# A nanobody on the helices of a STAS domain-containing protein

Our starting design was a nanobody that sat with all three CDR loops against a helical face of its target, a STAS domain-containing protein from Myxococcaceae.

Here is the target: MYTFDESLWPLAIVQRSDTTTDSEMESILRSLSKLIHRREPYVLIIDFSRSRPLTHSQRMLLAEHQAQTADLAREYCKGFFVVINSTTARLARAVTSFVRPEADQHEEVASLTEALERAAVRFEQAGVTRGAIIARAQARR

And here is the starting binder: QLQLVESGGGLVQAGGSMRLSCAASRNFGFFTVGWHRQAPGKQRELVAKIFFSSAEYADSVKGRFTISRDNTKNTVYLQMNSLKVEDTAVYYCAANDIVFDYDYWGQGTQVTVSS

Every structure and binding effect I describe was computed, not measured. Numbering runs sequentially along each chain, without an antibody scheme.

In CDR1, binder Phe30 lay against target Leu61, Glu64, His65 and Gln68, while Thr32 hydrogen-bonded to target Glu26 and Arg30. CDR2, from Phe51 to Ser54, covered the area around target Asp22, Glu26 and Leu61. In CDR3, Asn96 hydrogen-bonded to target Arg30, and Ile98, Val99 and Phe100 spread over target Leu29, Arg30, His37 and Gln68.

Each mutant was made from the best design so far, which I call the parent, and compared with it. All substitutions were in the binder.

## Around target Asp22, Glu26 and Leu61

With Thr32Asn and Ser54Gln, the first mutant's predicted affinity fell sharply. Thr32 had bonded to target Glu26 and Arg30, and Ser54 had rested on target Asp22 and Ser23. The mutant could not be placed reliably, so I can only suggest that one or both of the longer amides fitted poorly where short hydroxyl side chains had been.

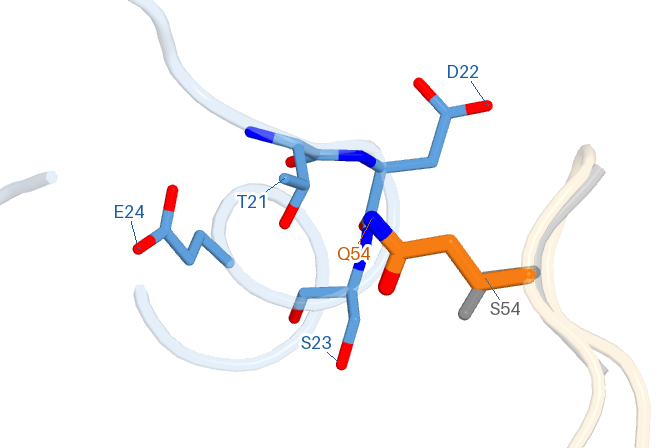
Ser54Gln is overlaid on the parent's pose near target Asp22 and Ser23, with the old side chain gray, the new one orange and target residues blue. Dashes in these pictures mark polar contacts in a single prediction; a bond that most other predictions lack is treated as absent in the text.

Given Phe30Ser and Val99Thr, the binder was expected to form a less stable complex. Both original residues had touched target Gln68, with Phe30 also covering target Leu61, Glu64 and His65. Putting hydroxyls in place of nonpolar groups may have weakened that packing, although no dependable structure emerged to show it.

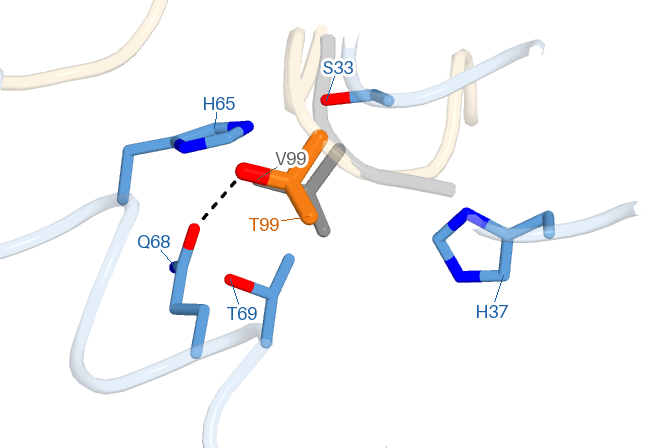
Val99Thr is shown with target His37, His65 and Gln68.

Carrying Phe51Arg and Ser53His, the next mutant plausibly bound far worse, according to the prediction. In the parent, Phe51 lay on target Glu26 and Leu61, and Ser53 hydrogen-bonded to target Asp22. You might think arginine would suit such an acidic neighborhood, but it also brings charge up against a leucine. With the binding geometry uncertain, either substitution could have been responsible.

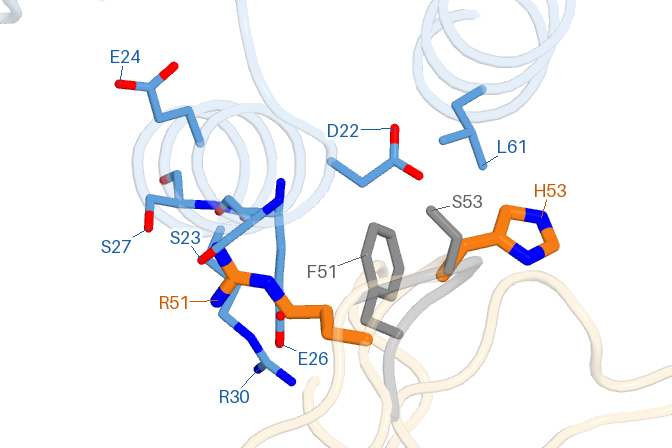
Phe51Arg and Ser53His are overlaid on the parent's pose beside target Asp22, Glu26 and Leu61.

Under Phe52Arg and Asn96Gln, modelled binding was severely impaired. Phe52 had contacted target Asp22, Ser57 and Leu61, while Asn96 had bonded to target Arg30. Glutamine keeps the amide but carries it one carbon farther out, which could spoil a hydrogen bond. That remained a guess, as the mutant had no trustworthy placement.

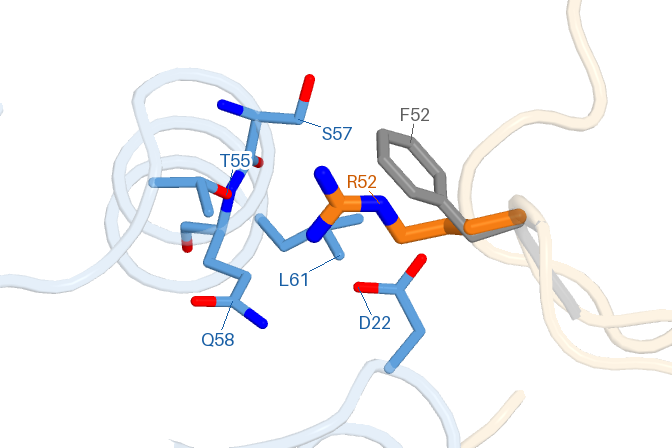
Phe52Arg is overlaid on the parent's pose near target Asp22, Ser57 and Leu61.

For Phe30Lys with Ile98Gln, the computed verdict was strongly detrimental, and the starting design remained the parent. Phe30 had covered the patch around target Leu61, and Ile98 had leaned on target Leu29 and Arg30, its backbone bonding to target Ser33. The new contacts were unresolved, but both replacements probably made poor partners for the target's leucines.

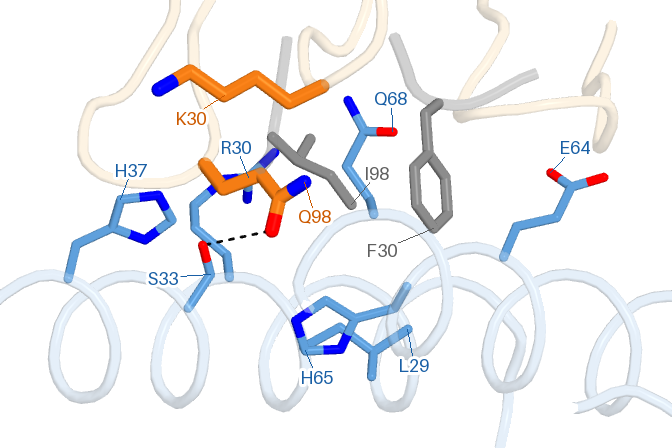
Ile98Gln and Phe30Lys appear among target Leu29, Arg30, Glu64 and His65.

## The CDR2 and CDR3 contacts

With Phe52Val and Val99Ile, predicted affinity rose. Val52 kept the contact with target Asp22 but gave up target Ser57 and Leu61. Ile99, one carbon larger than valine, reached target His65 as well as Gln68. That extra packing offered a possible explanation, though the substitutions were never separated. The ring at position 52 was evidently dispensable in this combination, and the mutant became the parent.

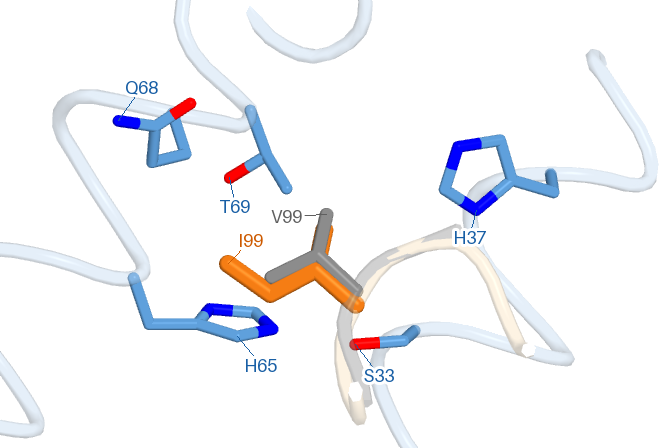
Val99Ile is shown beside target His65 and Gln68.

When this parent acquired Phe51Arg and Asn96Gln, the complex was predicted to be much less stable. No clear arrangement replaced the packing of Phe51 on target Glu26 and Leu61, or the bond from Asn96 to target Arg30. Each substitution had now fared badly with different partners, which cast suspicion on both without isolating either.

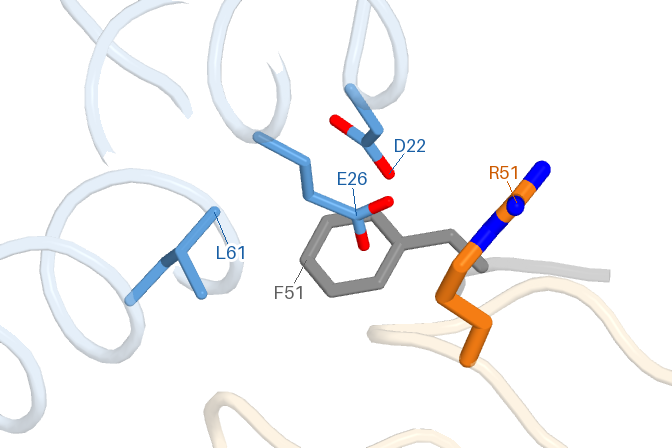
Phe51Arg is shown with target Asp22, Glu26 and Leu61.

With Val52Leu and Ile98Gly in place, the binder was expected to hold the target far less well. Val52 had touched target Asp22, and Ile98 had covered target Leu29 and Arg30. Glycine removes a side chain and loosens the backbone, so it may have undermined CDR3. Without a reliable complex, however, I cannot exclude an effect of the leucine.

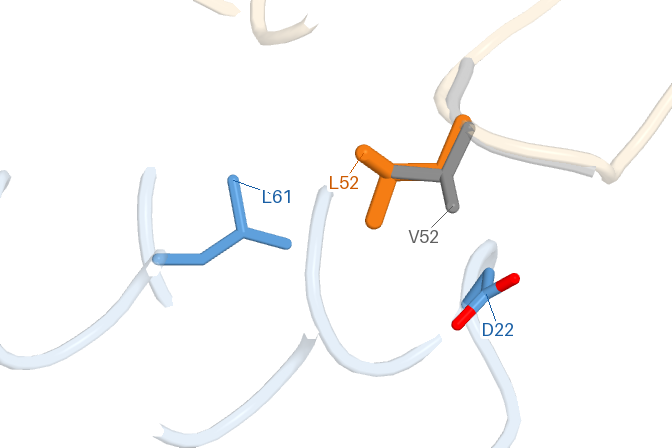
Val52Leu is overlaid on the parent's pose near target Asp22 and Leu61.

Predicted binding was impaired under Ser53Gly and Ile98Phe. Glycine removed the hydroxyl that had bonded to target Asp22, while phenylalanine put a broad ring where isoleucine had met target Leu29 and Arg30. The mutant's position was uncertain. Perhaps the lost bond mattered, or perhaps position 98 needed a particular shape as well as hydrophobicity.

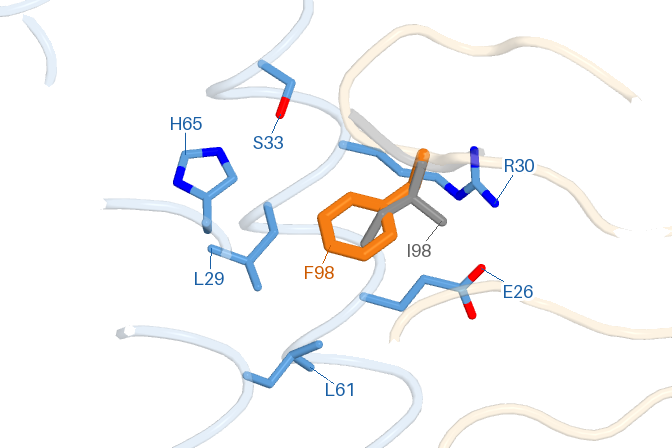
Ile98Phe is shown near target Leu29, Arg30 and Ser33.

The pairing of Phe51Arg with Ile98Asp was computed to be highly detrimental, and the parent stayed. Phe51 had lain against target Leu61 and Ile98 against target Leu29, and both positions now carried charges. Target Glu26 and Arg30 offered opposite charges nearby, yet no convincing complex emerged. I infer that any attraction failed to repay the lost nonpolar packing.

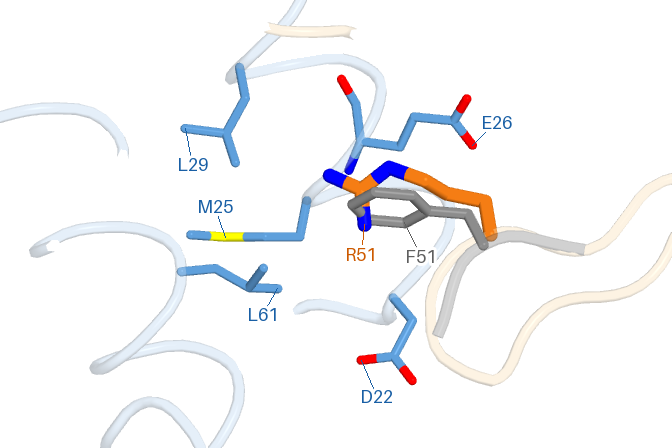
Phe51Arg is overlaid on the parent's pose among target Met25, Glu26, Leu29 and Leu61.

## CDR1 beside target Leu61, CDR2 beside target Asp22

With Phe30Ala and Ser54Ala, computed affinity rose, and both were carried forward. Ala30 only grazed target Leu61 and Glu64, whereas the ring had packed against them and target His65. Ala54 kept serine's contacts with target Asp22 and Ser23. These contacts did not explain the gain, but they made a useful point: a large side chain that touches the target need not be essential.

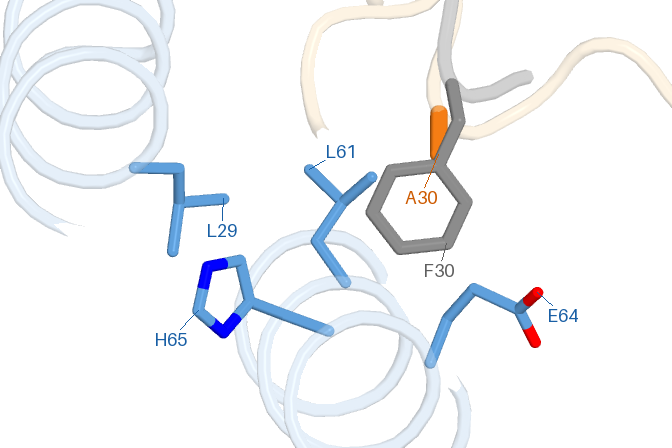
Phe30Ala is shown with target Leu61, Glu64 and His65.

Once the binder acquired Gly29Leu and Ser53Thr, the modelled complex became much more stable. Gly29 had scarcely reached target Leu61, whereas binder Leu29 settled against target Met60 and Leu61. Thr53 retained both the backbone and side-chain hydrogen bonds to target Asp22. The new hydrophobic contact seemed the likelier cause, though threonine's added methyl may also have steadied CDR2. This mutant became the parent.

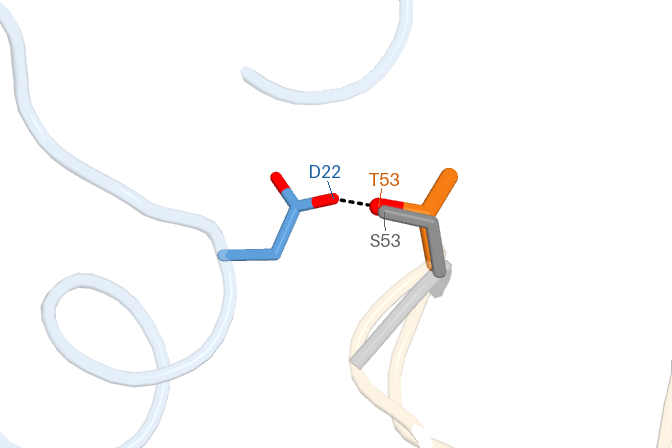
Ser53Thr is shown next to target Asp22.

## CDR3 and CDR1 across the helical face

Bearing Ile98Val and Phe100Asp, the next mutant was predicted to bind far worse. Val98 still touched target Leu29 and Arg30, but Asp100 made no lasting contact, where Phe100 had rested on target His37. Losing that aromatic packing looked like the main cost, although the smaller valine may also have filled its site less well.

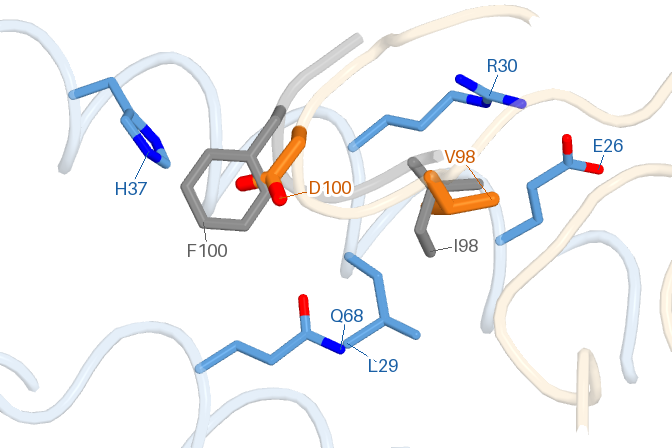
Ile98Val and Phe100Asp appear with target Leu29, Arg30 and His37.

Under Leu29Val and Ala54Asn, computed binding was weakened. Val29 contacted target Leu61 and Glu64 but no longer target Met60. Asn54 merely brushed target Asp22 and Ser23, where alanine had sat closely. Position 29 may have needed leucine's reach, and position 54 may have preferred something small, which would also fit the earlier glutamine mutant.

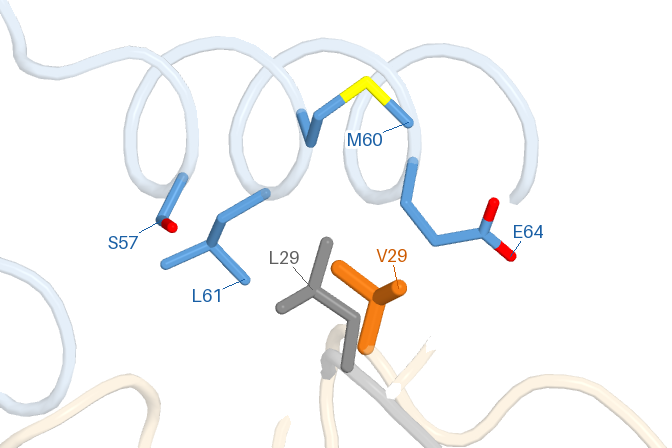
Leu29Val is shown beside target Met60, Leu61 and Glu64.

For Phe28Ile with Thr32Glu, the predicted effect was strongly detrimental. Neither residue at position 28 engaged the target consistently. Thr32 had hydrogen-bonded to both target Glu26 and Arg30, whereas Glu32 formed a salt bridge with the arginine but brought its negative charge close to the glutamate. Repulsion may have outweighed the bridge. A neutral hydroxyl, which can donate and accept hydrogen bonds, suits both neighbors.

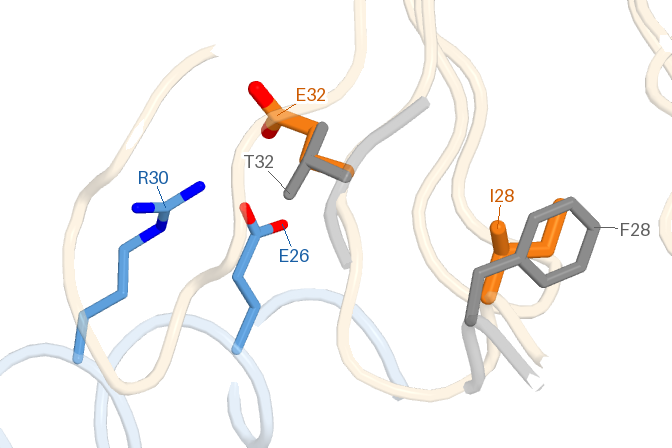
Thr32Glu and Phe28Ile are shown with target Glu26 and Arg30.

With Asn96Gly and Phe100Tyr, predicted affinity dropped steeply. Tyr100 stayed on target His37 and added packing and hydrogen bonds with target Gln68. Gly96, however, hardly reached target Arg30, to which asparagine had bonded. Elsewhere, binder Phe51 gained contact with target Asp22, while binder Ala54 lost target Asp22 and Ser23. The missing bond and the changes at CDR2 may have cost more than tyrosine could supply.

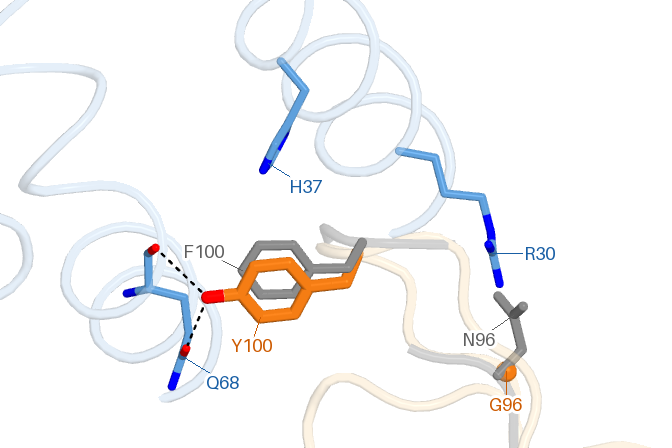
Phe100Tyr and Asn96Gly appear with target Arg30, His37 and Gln68.

Given Ile99Leu and Phe100Leu, the complex was expected to be less stable. Leu99 kept target His65 and Gln68 and added Glu64, but its backbone hydrogen bond moved from target His37 to Ser33. Leu100 only skimmed target His37 and Gln68. Binder Phe51 and Ile98 picked up target Asp22 and Glu26, respectively, but these additions apparently did not offset the lost ring or the altered backbone bond.

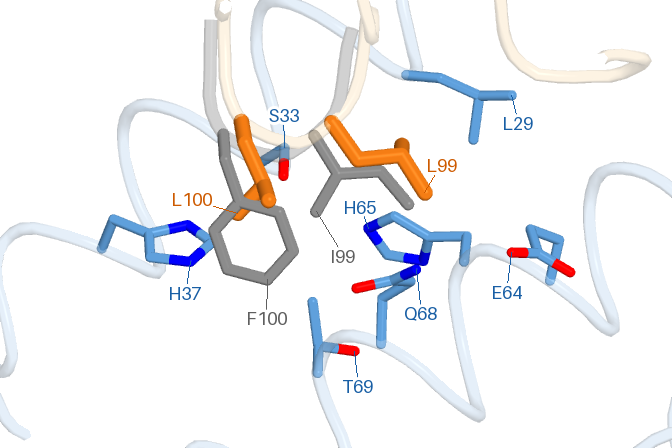
Ile99Leu and Phe100Leu are shown among target Ser33, His37, His65 and Gln68.

## What this target wants from a binder

The best design overall was the parent established by Gly29Leu and Ser53Thr, which also carried Phe30Ala, Phe52Val, Ser54Ala and Val99Ile. It was predicted to bind far better than the starting design, with a confidently modelled interface.

Here is its sequence: QLQLVESGGGLVQAGGSMRLSCAASRNFLAFTVGWHRQAPGKQRELVAKIFVTAAEYADSVKGRFTISRDNTKNTVYLQMNSLKVEDTAVYYCAANDIIFDYDYWGQGTQVTVSS

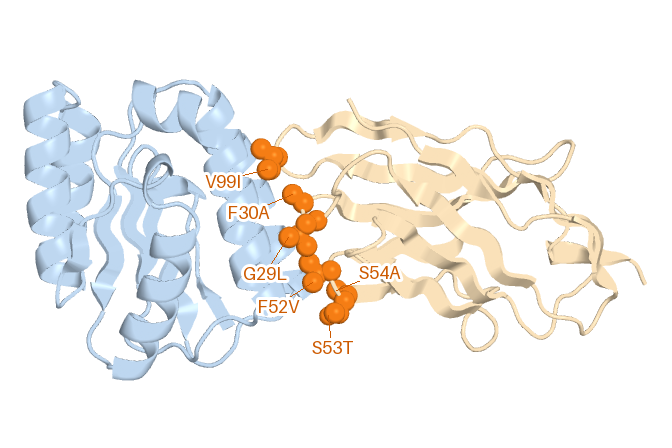
The whole final complex shows the target in pale blue, the binder in pale orange and the side chains that differ from the start as orange spheres.

The predictions favored hydrophobic side chains in specific places: binder Leu29 on target Met60 and Leu61, Phe51 on target Glu26 and Leu61, Ile98 on target Leu29 and Arg30, Ile99 on target His65 and Gln68, and the ring of Phe100 on target His37. They favored short, neutral hydrogen-bonding partners for the target's charges, with Thr32 bridging target Glu26 and Arg30, Thr53 holding target Asp22, and Asn96 meeting target Arg30. Small nonpolar residues sufficed at binder positions 30, 52 and 54.

They disfavored mutants that put charge at binder positions 32, 51, 98 or 100, placed an amide at 54, shortened Leu29, or replaced Asn96, Ile98 or Phe100. Because substitutions always came in pairs, each of these preferences is an inference. Taken together, the predictions favored well-fitted packing and neutral hydrogen bonds over answering this target's charges with opposite ones.